Researcher: The target is a bacterial DUF5615 domain-containing protein: MILMWLLDVNLPKGLAKKLNSLGIEADTTADRGWRDLGNGALAEAAYKAGFRAILTRDRLFGESAARALKSYPELAVVILRLPQARENGYLHEFDNRWRESPIVPVPNQIMEWP

The starting binder is a nanobody, with both chains numbered sequentially: ELQLVESGGGLVQAGGSLTVSCAASGFTMSKFLMGWSRQAPGKERELVAMINAIGMAKYADTVEGRFTISRDNAKNTLYLQMNSLKPEDTAMYYCVARKVSGGGSGENYQDYWGQGTQVTVSG

Computed backbone of the complex, before any changes:
Amino acid sequence: MILMWLLDVNLPKGLAKKLNSLGIEADTTADRGWRDLGNGALAEAAYKAGFRAILTRDRLFGESAARALKSYPELAVVILRLPQARENGYLHEFDNRWRESPIVPVPNQIMEWP
Amino acid sequence: ELQLVESGGGLVQAGGSLTVSCAASGFTMSKFLMGWSRQAPGKERELVAMINAIGMAKYADTVEGRFTISRDNAKNTLYLQMNSLKPEDTAMYYCVARKVSGGGSGENYQDYWGQGTQVTVSG
């Protein structure tokens, strides 16, 4: 039984630990060995592995994922819109914005957060 | 320190409904992955429902559509509503709090369990 979010390769490594501390199970594309998958293949792999959401900061991911999501109705994509910063600053801003309004992924949709 | 206390178990006829509860103390439930597990006599323990901090839930195939997990953060209490009960649902039901440490493939789970509440479905 998997209830887990997937972090795209462009997100800081410490974000998985941050999400875990917030009560969200998360894994990374790097640790799954999926670093080299294109966006459509990544979405398929995540869906087949039982992930419910993919977090990314790549705006171009959305066009590729929109086609893939038509086949994967339980999967959501969230594009993080946080200022570029070193990891500690990025995680600090993530935590602040989460406290204001946590990410609530919507199945079969691509959303931006915050 | 960390405690999970289940209640609400009992005897119910097949086709009936029952809600079990889990009161948590010594920690804030809303920051944990929470779940219900069950163990029938002579069987291995199986996880039947999970809920995360933002309320996303997942169920075992054997109970999906019949069971509903929910959480009241103000009361620090987890619930399992069980409908359309079958004799095969007879088991000791355990509340579990799962702490995930690390991230990615290096994750470790640390599970904290309650003592359980017995659900017996006759029929």

Modeller: All structures and binding outcomes here are computed, and none has been measured.

Researcher: In the first round, is the binder with F32→T + G104→A better, worse or the same as the start?

Modeller: Far worse, by prediction, so the start remains the reference. Binder F32 in CDR1 only grazes target G23, and G104 in CDR3 brushes the target around A26 and D31. The variant has no reliable pose, and such light contacts don't explain why.

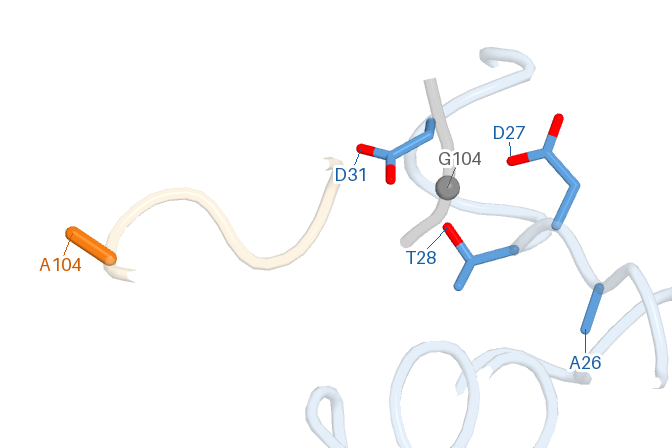
G104→A, with the old residue in gray, the new in orange and target A26, D27, T28 and D31 in blue. The close-ups each come from a single predicted structure, whose polar contacts are dashed; some don't hold up in repeat predictions, and the text doesn't count them.

Researcher: Does K31→N + S105→K improve binding?

Modeller: Yes, predicted binding improves greatly, and this becomes the reference. In CDR1, N31 packs against target L22, which lysine only skimmed. In CDR3, K105 keeps serine's packing and backbone hydrogen bond with target D31, while binder M56 loses target L3. The shorter residue at 31 may fit better, but neither substitution is tested alone.

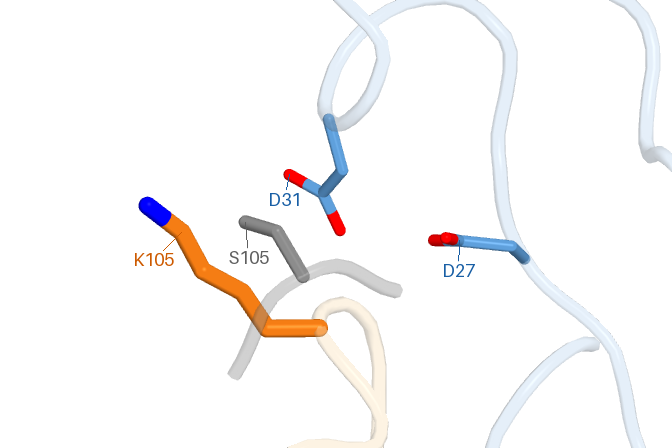
S105→K beside target D27 and D31.

Researcher: Is it correct that A53→L outperforms the reference?

Modeller: No, it is predicted to underperform badly. Binder A53 in CDR2 lies against target G23, their backbones hydrogen-bonded. With leucine there is no dependable pose, perhaps because so close an approach leaves little room for a longer side chain.

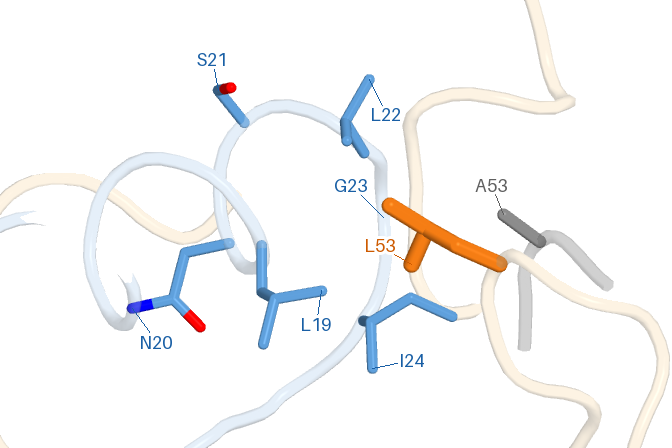
A53→L beside the target stretch from L19 to I24.

Researcher: How does L33→V + G102→I compare with the reference?

Modeller: Its computed binding is much worse, with no trustworthy pose. Binder L33 rests on target E25, and the G102 backbone hydrogen-bonds to target N20. Valine shortens the reach and isoleucine restricts a flexible backbone, so either could be responsible.

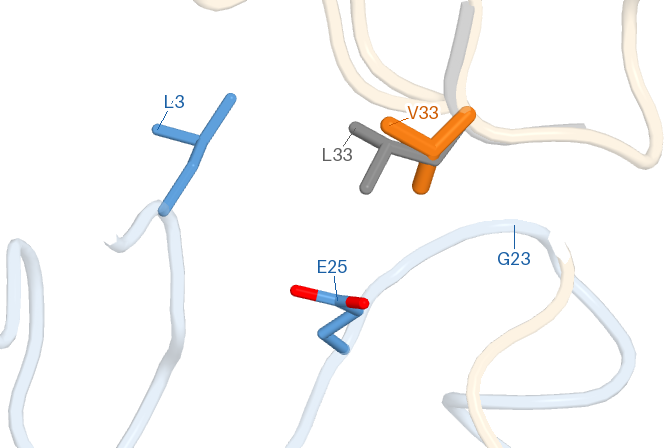
L33→V near target L3, G23 and E25.

Researcher: Does F32→Q + M56→Q help binding?

Modeller: No, predicted binding is far worse. Binder F32 grazes target G23, while M56 in CDR2 packs against target W5, R52 and P105. Both hydrophobic side chains become polar at once, and without a credible pose their effects can't be separated.

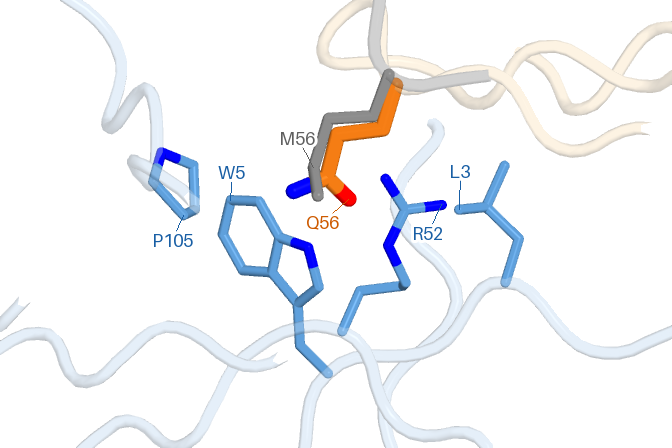
M56→Q among target L3, W5, R52 and P105.

Researcher: Does I54→V + G103→E outperform the reference?

Modeller: No, it falls far behind in the predictions and cannot be placed reliably. Binder I54 sits in a hydrophobic patch of target W5, I24, W98 and P102, which the smaller valine may fill less well. Binder G103 only brushes target K17 and N20, but its flexibility could matter too.

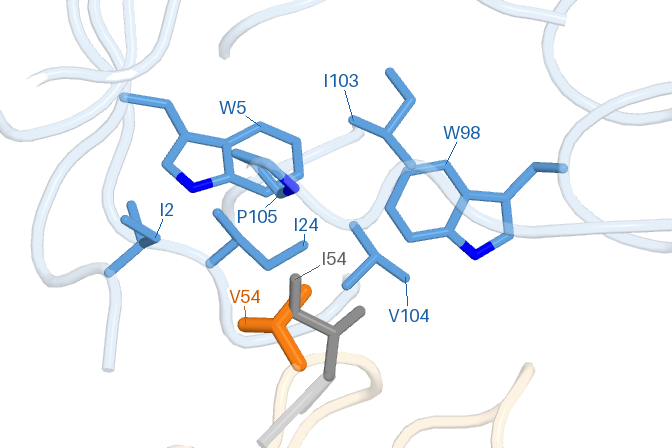
I54→V with target residues including W5, I24 and W98.

Researcher: Is N52→R + G104→R better, worse or the same?

Modeller: Much worse, as modelled, with no convincing pose. Binder N52 is tucked against target L3 and I24, and G104 skims the surface. Long, charged arginines may be hard to accommodate, especially against those hydrophobic residues.

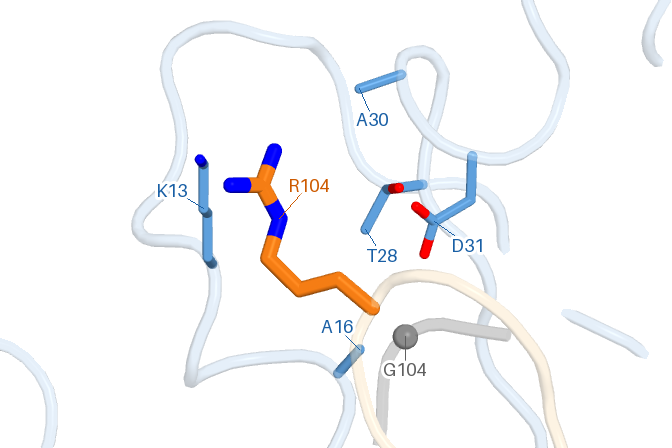
G104→R near target K13, A16, T28, A30 and D31.

Researcher: Does K99→L + V100→T improve binding?

Modeller: No, it is expected to bind far worse. Binder position 99 has no steady target contact before or after. V100 packs against target N20 and E25, whereas T100, in a different pose, meets target K18, L22 and D95 and makes a backbone hydrogen bond to target R99. New contacts need not mean a better interface.

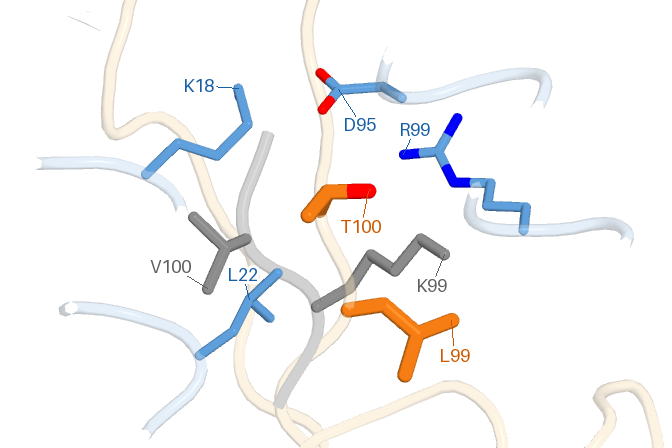
K99→L + V100→T with target K18, L22, D95 and R99.

Researcher: Is it fair to say that K105→S + E107→V beats the reference?

Modeller: Yes, it is predicted to bind better and is carried forward. Binder S105 gives up lysine's contact with target D31, and V107 brushes target N20 where glutamate had no steady partner. Binder L33 gains target G23 and K58 gains target L3, while M50 loses target M1, and M56 and A57 lose target R52. Removing a negative charge that began near target D27 may help, though these mixed changes don't settle the cause.

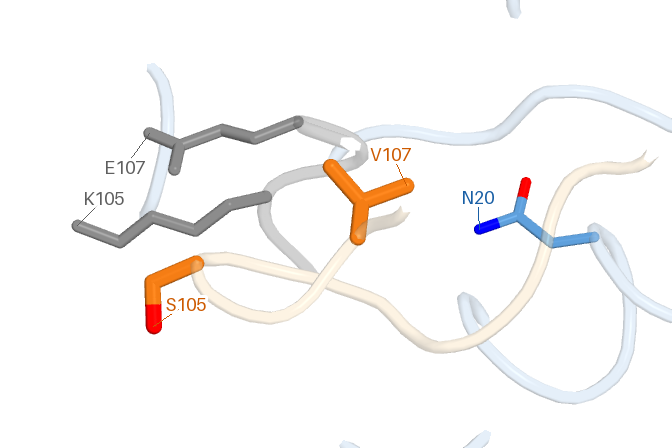
K105→S + E107→V with target N20.

Researcher: Is M56→Q alone better, worse or the same?

Modeller: Better, by prediction, making it the new reference. Methionine packs against target W5 and P105; glutamine packs against target L3 and hydrogen-bonds to W5. An amide of similar length plausibly suits the tryptophan's ring NH. This casts suspicion on F32→Q in the earlier pairing, although the background has since changed.

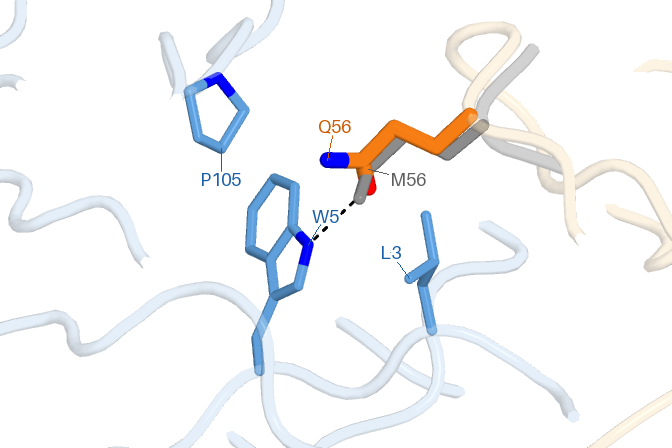
M56→Q beside target L3, W5 and P105.

Researcher: Does G102→E improve binding?

Modeller: No, computed binding drops sharply, and no reliable pose emerges. Binder G102 hydrogen-bonds to target N20 through its backbone. That arrangement may depend on glycine's small size or its freedom to bend.

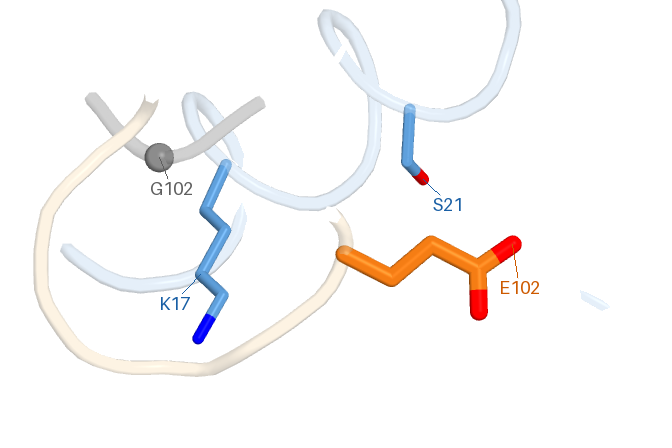
G102→E near target K17 and S21.

Researcher: Is it correct that N31→L + V100→L outperforms the reference?

Modeller: No, it is predicted to do far worse. Binder N31 packs against target L22 and shares a backbone hydrogen bond with target G23, while V100 rests on target N20. The variant's placement is too uncertain to show which leucine is at fault.

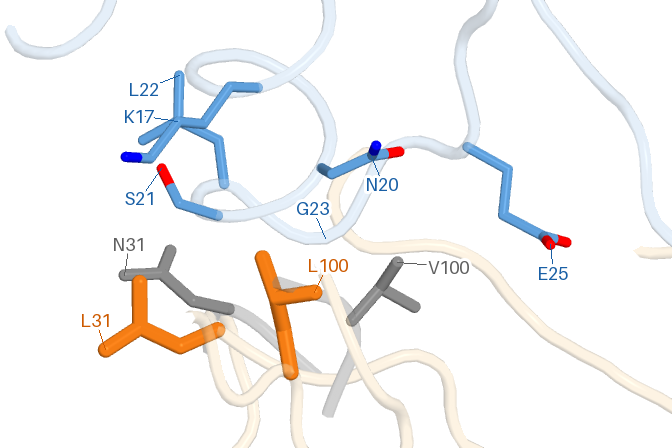
N31→L + V100→L with target residues including N20, L22, G23 and E25.

Researcher: Where does A53→V + Y59→I stand against the reference?

Modeller: About level in predicted binding, so the reference stays. Binder V53 packs against target G23 and I24 but lacks alanine's backbone hydrogen bond, and position 59 grazes target M1 either way. Binder N31 and Y109 lose their hydrogen bonds to target G23 and E25. In exchange, binder R98 forms a salt bridge with E25, K58 bonds to the backbone of target G50, and M50 reaches target L3. The gains and losses seem to cancel.

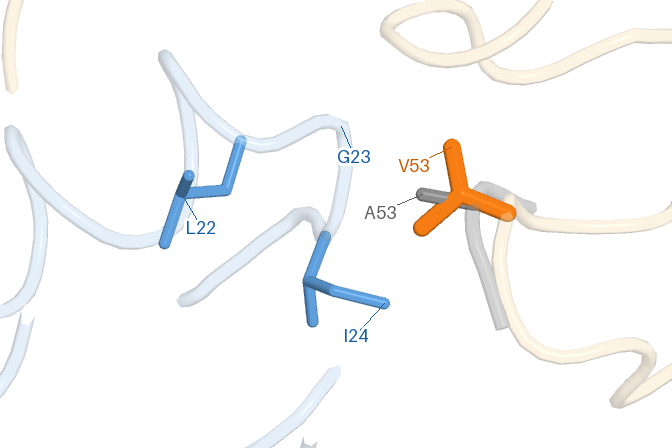
A53→V beside target L22, G23 and I24.

Researcher: Does N31→T + V100→L improve binding?

Modeller: Yes, modelled binding improves, and this becomes the reference. Binder T31 keeps the contacts with target L22 and G23, and L100 spans target E25 as well as N20. Binder Y109 gains packing on E25 as L33 loses it, M50 meets target L3, and S105 bonds to target D31. This variant differs from N31→L + V100→L only at 31, so threonine is strongly favored over leucine there, perhaps for being small and polar.

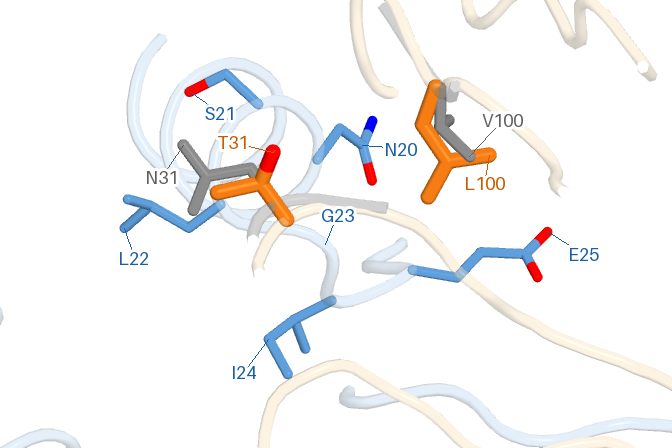
N31→T + V100→L along the target stretch from N20 to E25.

Researcher: Does M50→E + Q56→Y outperform that reference?

Modeller: No, its predicted binding is far poorer, and the pose shifts. Binder M50 covers target M1 and L3, whereas E50 finds no steady partner. Y56 packs against L3 but loses glutamine's hold on target W5. Binder L47, A57 and S105 also lose target M1, R52 and D31, respectively. A charge facing hydrophobic residues and a bulky ring could each dislodge the binder.

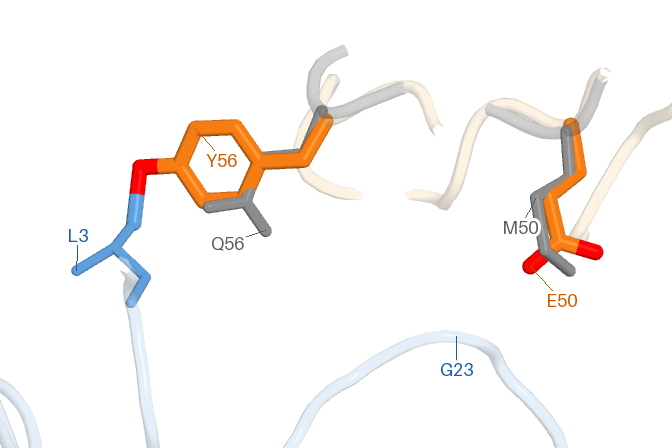
M50→E + Q56→Y with target L3 and G23.

Researcher: Is Q56→W + G103→Q better, worse or the same?

Modeller: Far worse, by computation, with no dependable pose. Tryptophan replaces the amide that bonds to target W5, and glutamine adds bulk where binder G103 skims target A16, K17 and N20. Crowding at either site is plausible.

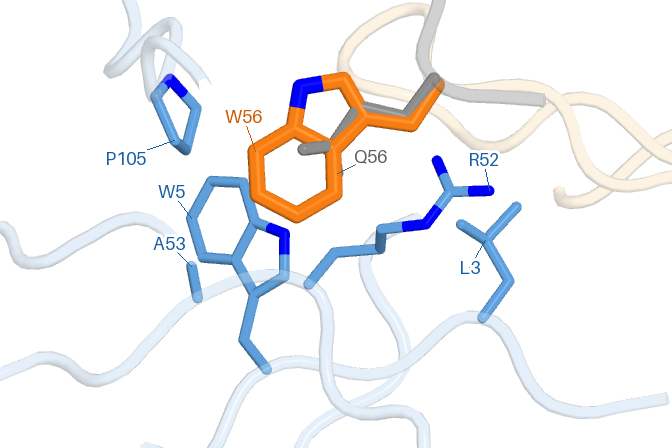
Q56→W with target residues including L3, W5, R52 and P105.

Researcher: Does T31→Y + I54→T help binding?

Modeller: No, expected binding is much worse, and the pose is unresolved. Tyrosine may be too large where binder T31 meets target L22 and G23. Threonine at 54 would also offer less hydrophobic surface to target W5, I24 and W98.

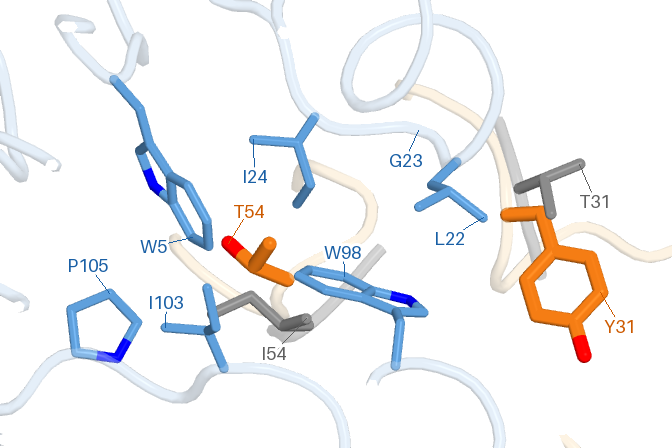
T31→Y + I54→T with target residues including W5, L22, G23, I24 and W98.

Researcher: Is it correct that A53→K outperforms the reference?

Modeller: No, it underperforms by a wide predicted margin. Alanine's snug backbone pairing with target G23 gives way to no reliable pose. Since leucine does likewise and valine is tolerated alongside Y59→I, length seems a likelier problem than charge alone.

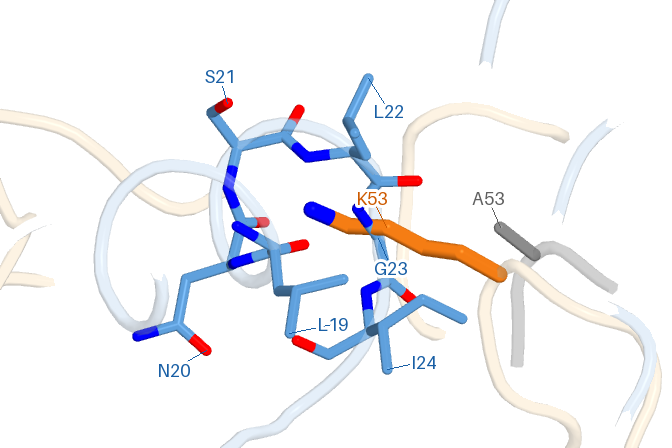
A53→K beside target residues L19 to I24.

Researcher: Which design ranks best overall?

Modeller: The one carrying K31→T + M56→Q + V100→L + E107→V relative to the start. It has a confidently modelled interface and far better predicted binding: ELQLVESGGGLVQAGGSLTVSCAASGFTMSTFLMGWSRQAPGKERELVAMINAIGQAKYADTVEGRFTISRDNAKNTLYLQMNSLKPEDTAMYYCVARKLSGGGSGVNYQDYWGQGTQVTVSG

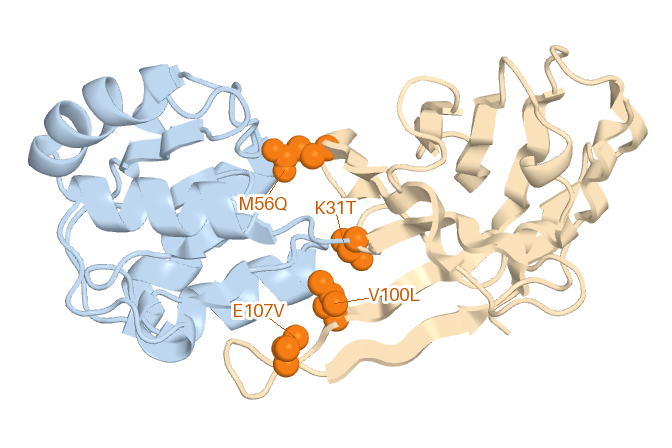
The whole final complex, with the target in pale blue, the binder in pale orange and side chains that differ from the start as orange spheres.

Researcher: What does this target want from a binder?

Modeller: The predictions favor a CDR2 that covers the target's hydrophobic residues: binder I54 on W5, I24 and W98, M50 on M1 and L3, and N52 on L3 and I24, with glutamine at 56 hydrogen-bonding to W5. They favor compact residues, threonine at 31 and alanine at 53, where the binder's backbone pairs with target G23. In CDR3, the best design sets L100 across target N20 and E25, keeps glycine at 102 and bonds Y109 to E25.

They disfavor long side chains at binder 53, leucine at 31 and glutamate at 102. Charges at 50 or 52, aromatic rings at 56, smaller residues at 54 and replacements for F32, G103 or G104 also look risky, though that evidence comes only from paired substitutions.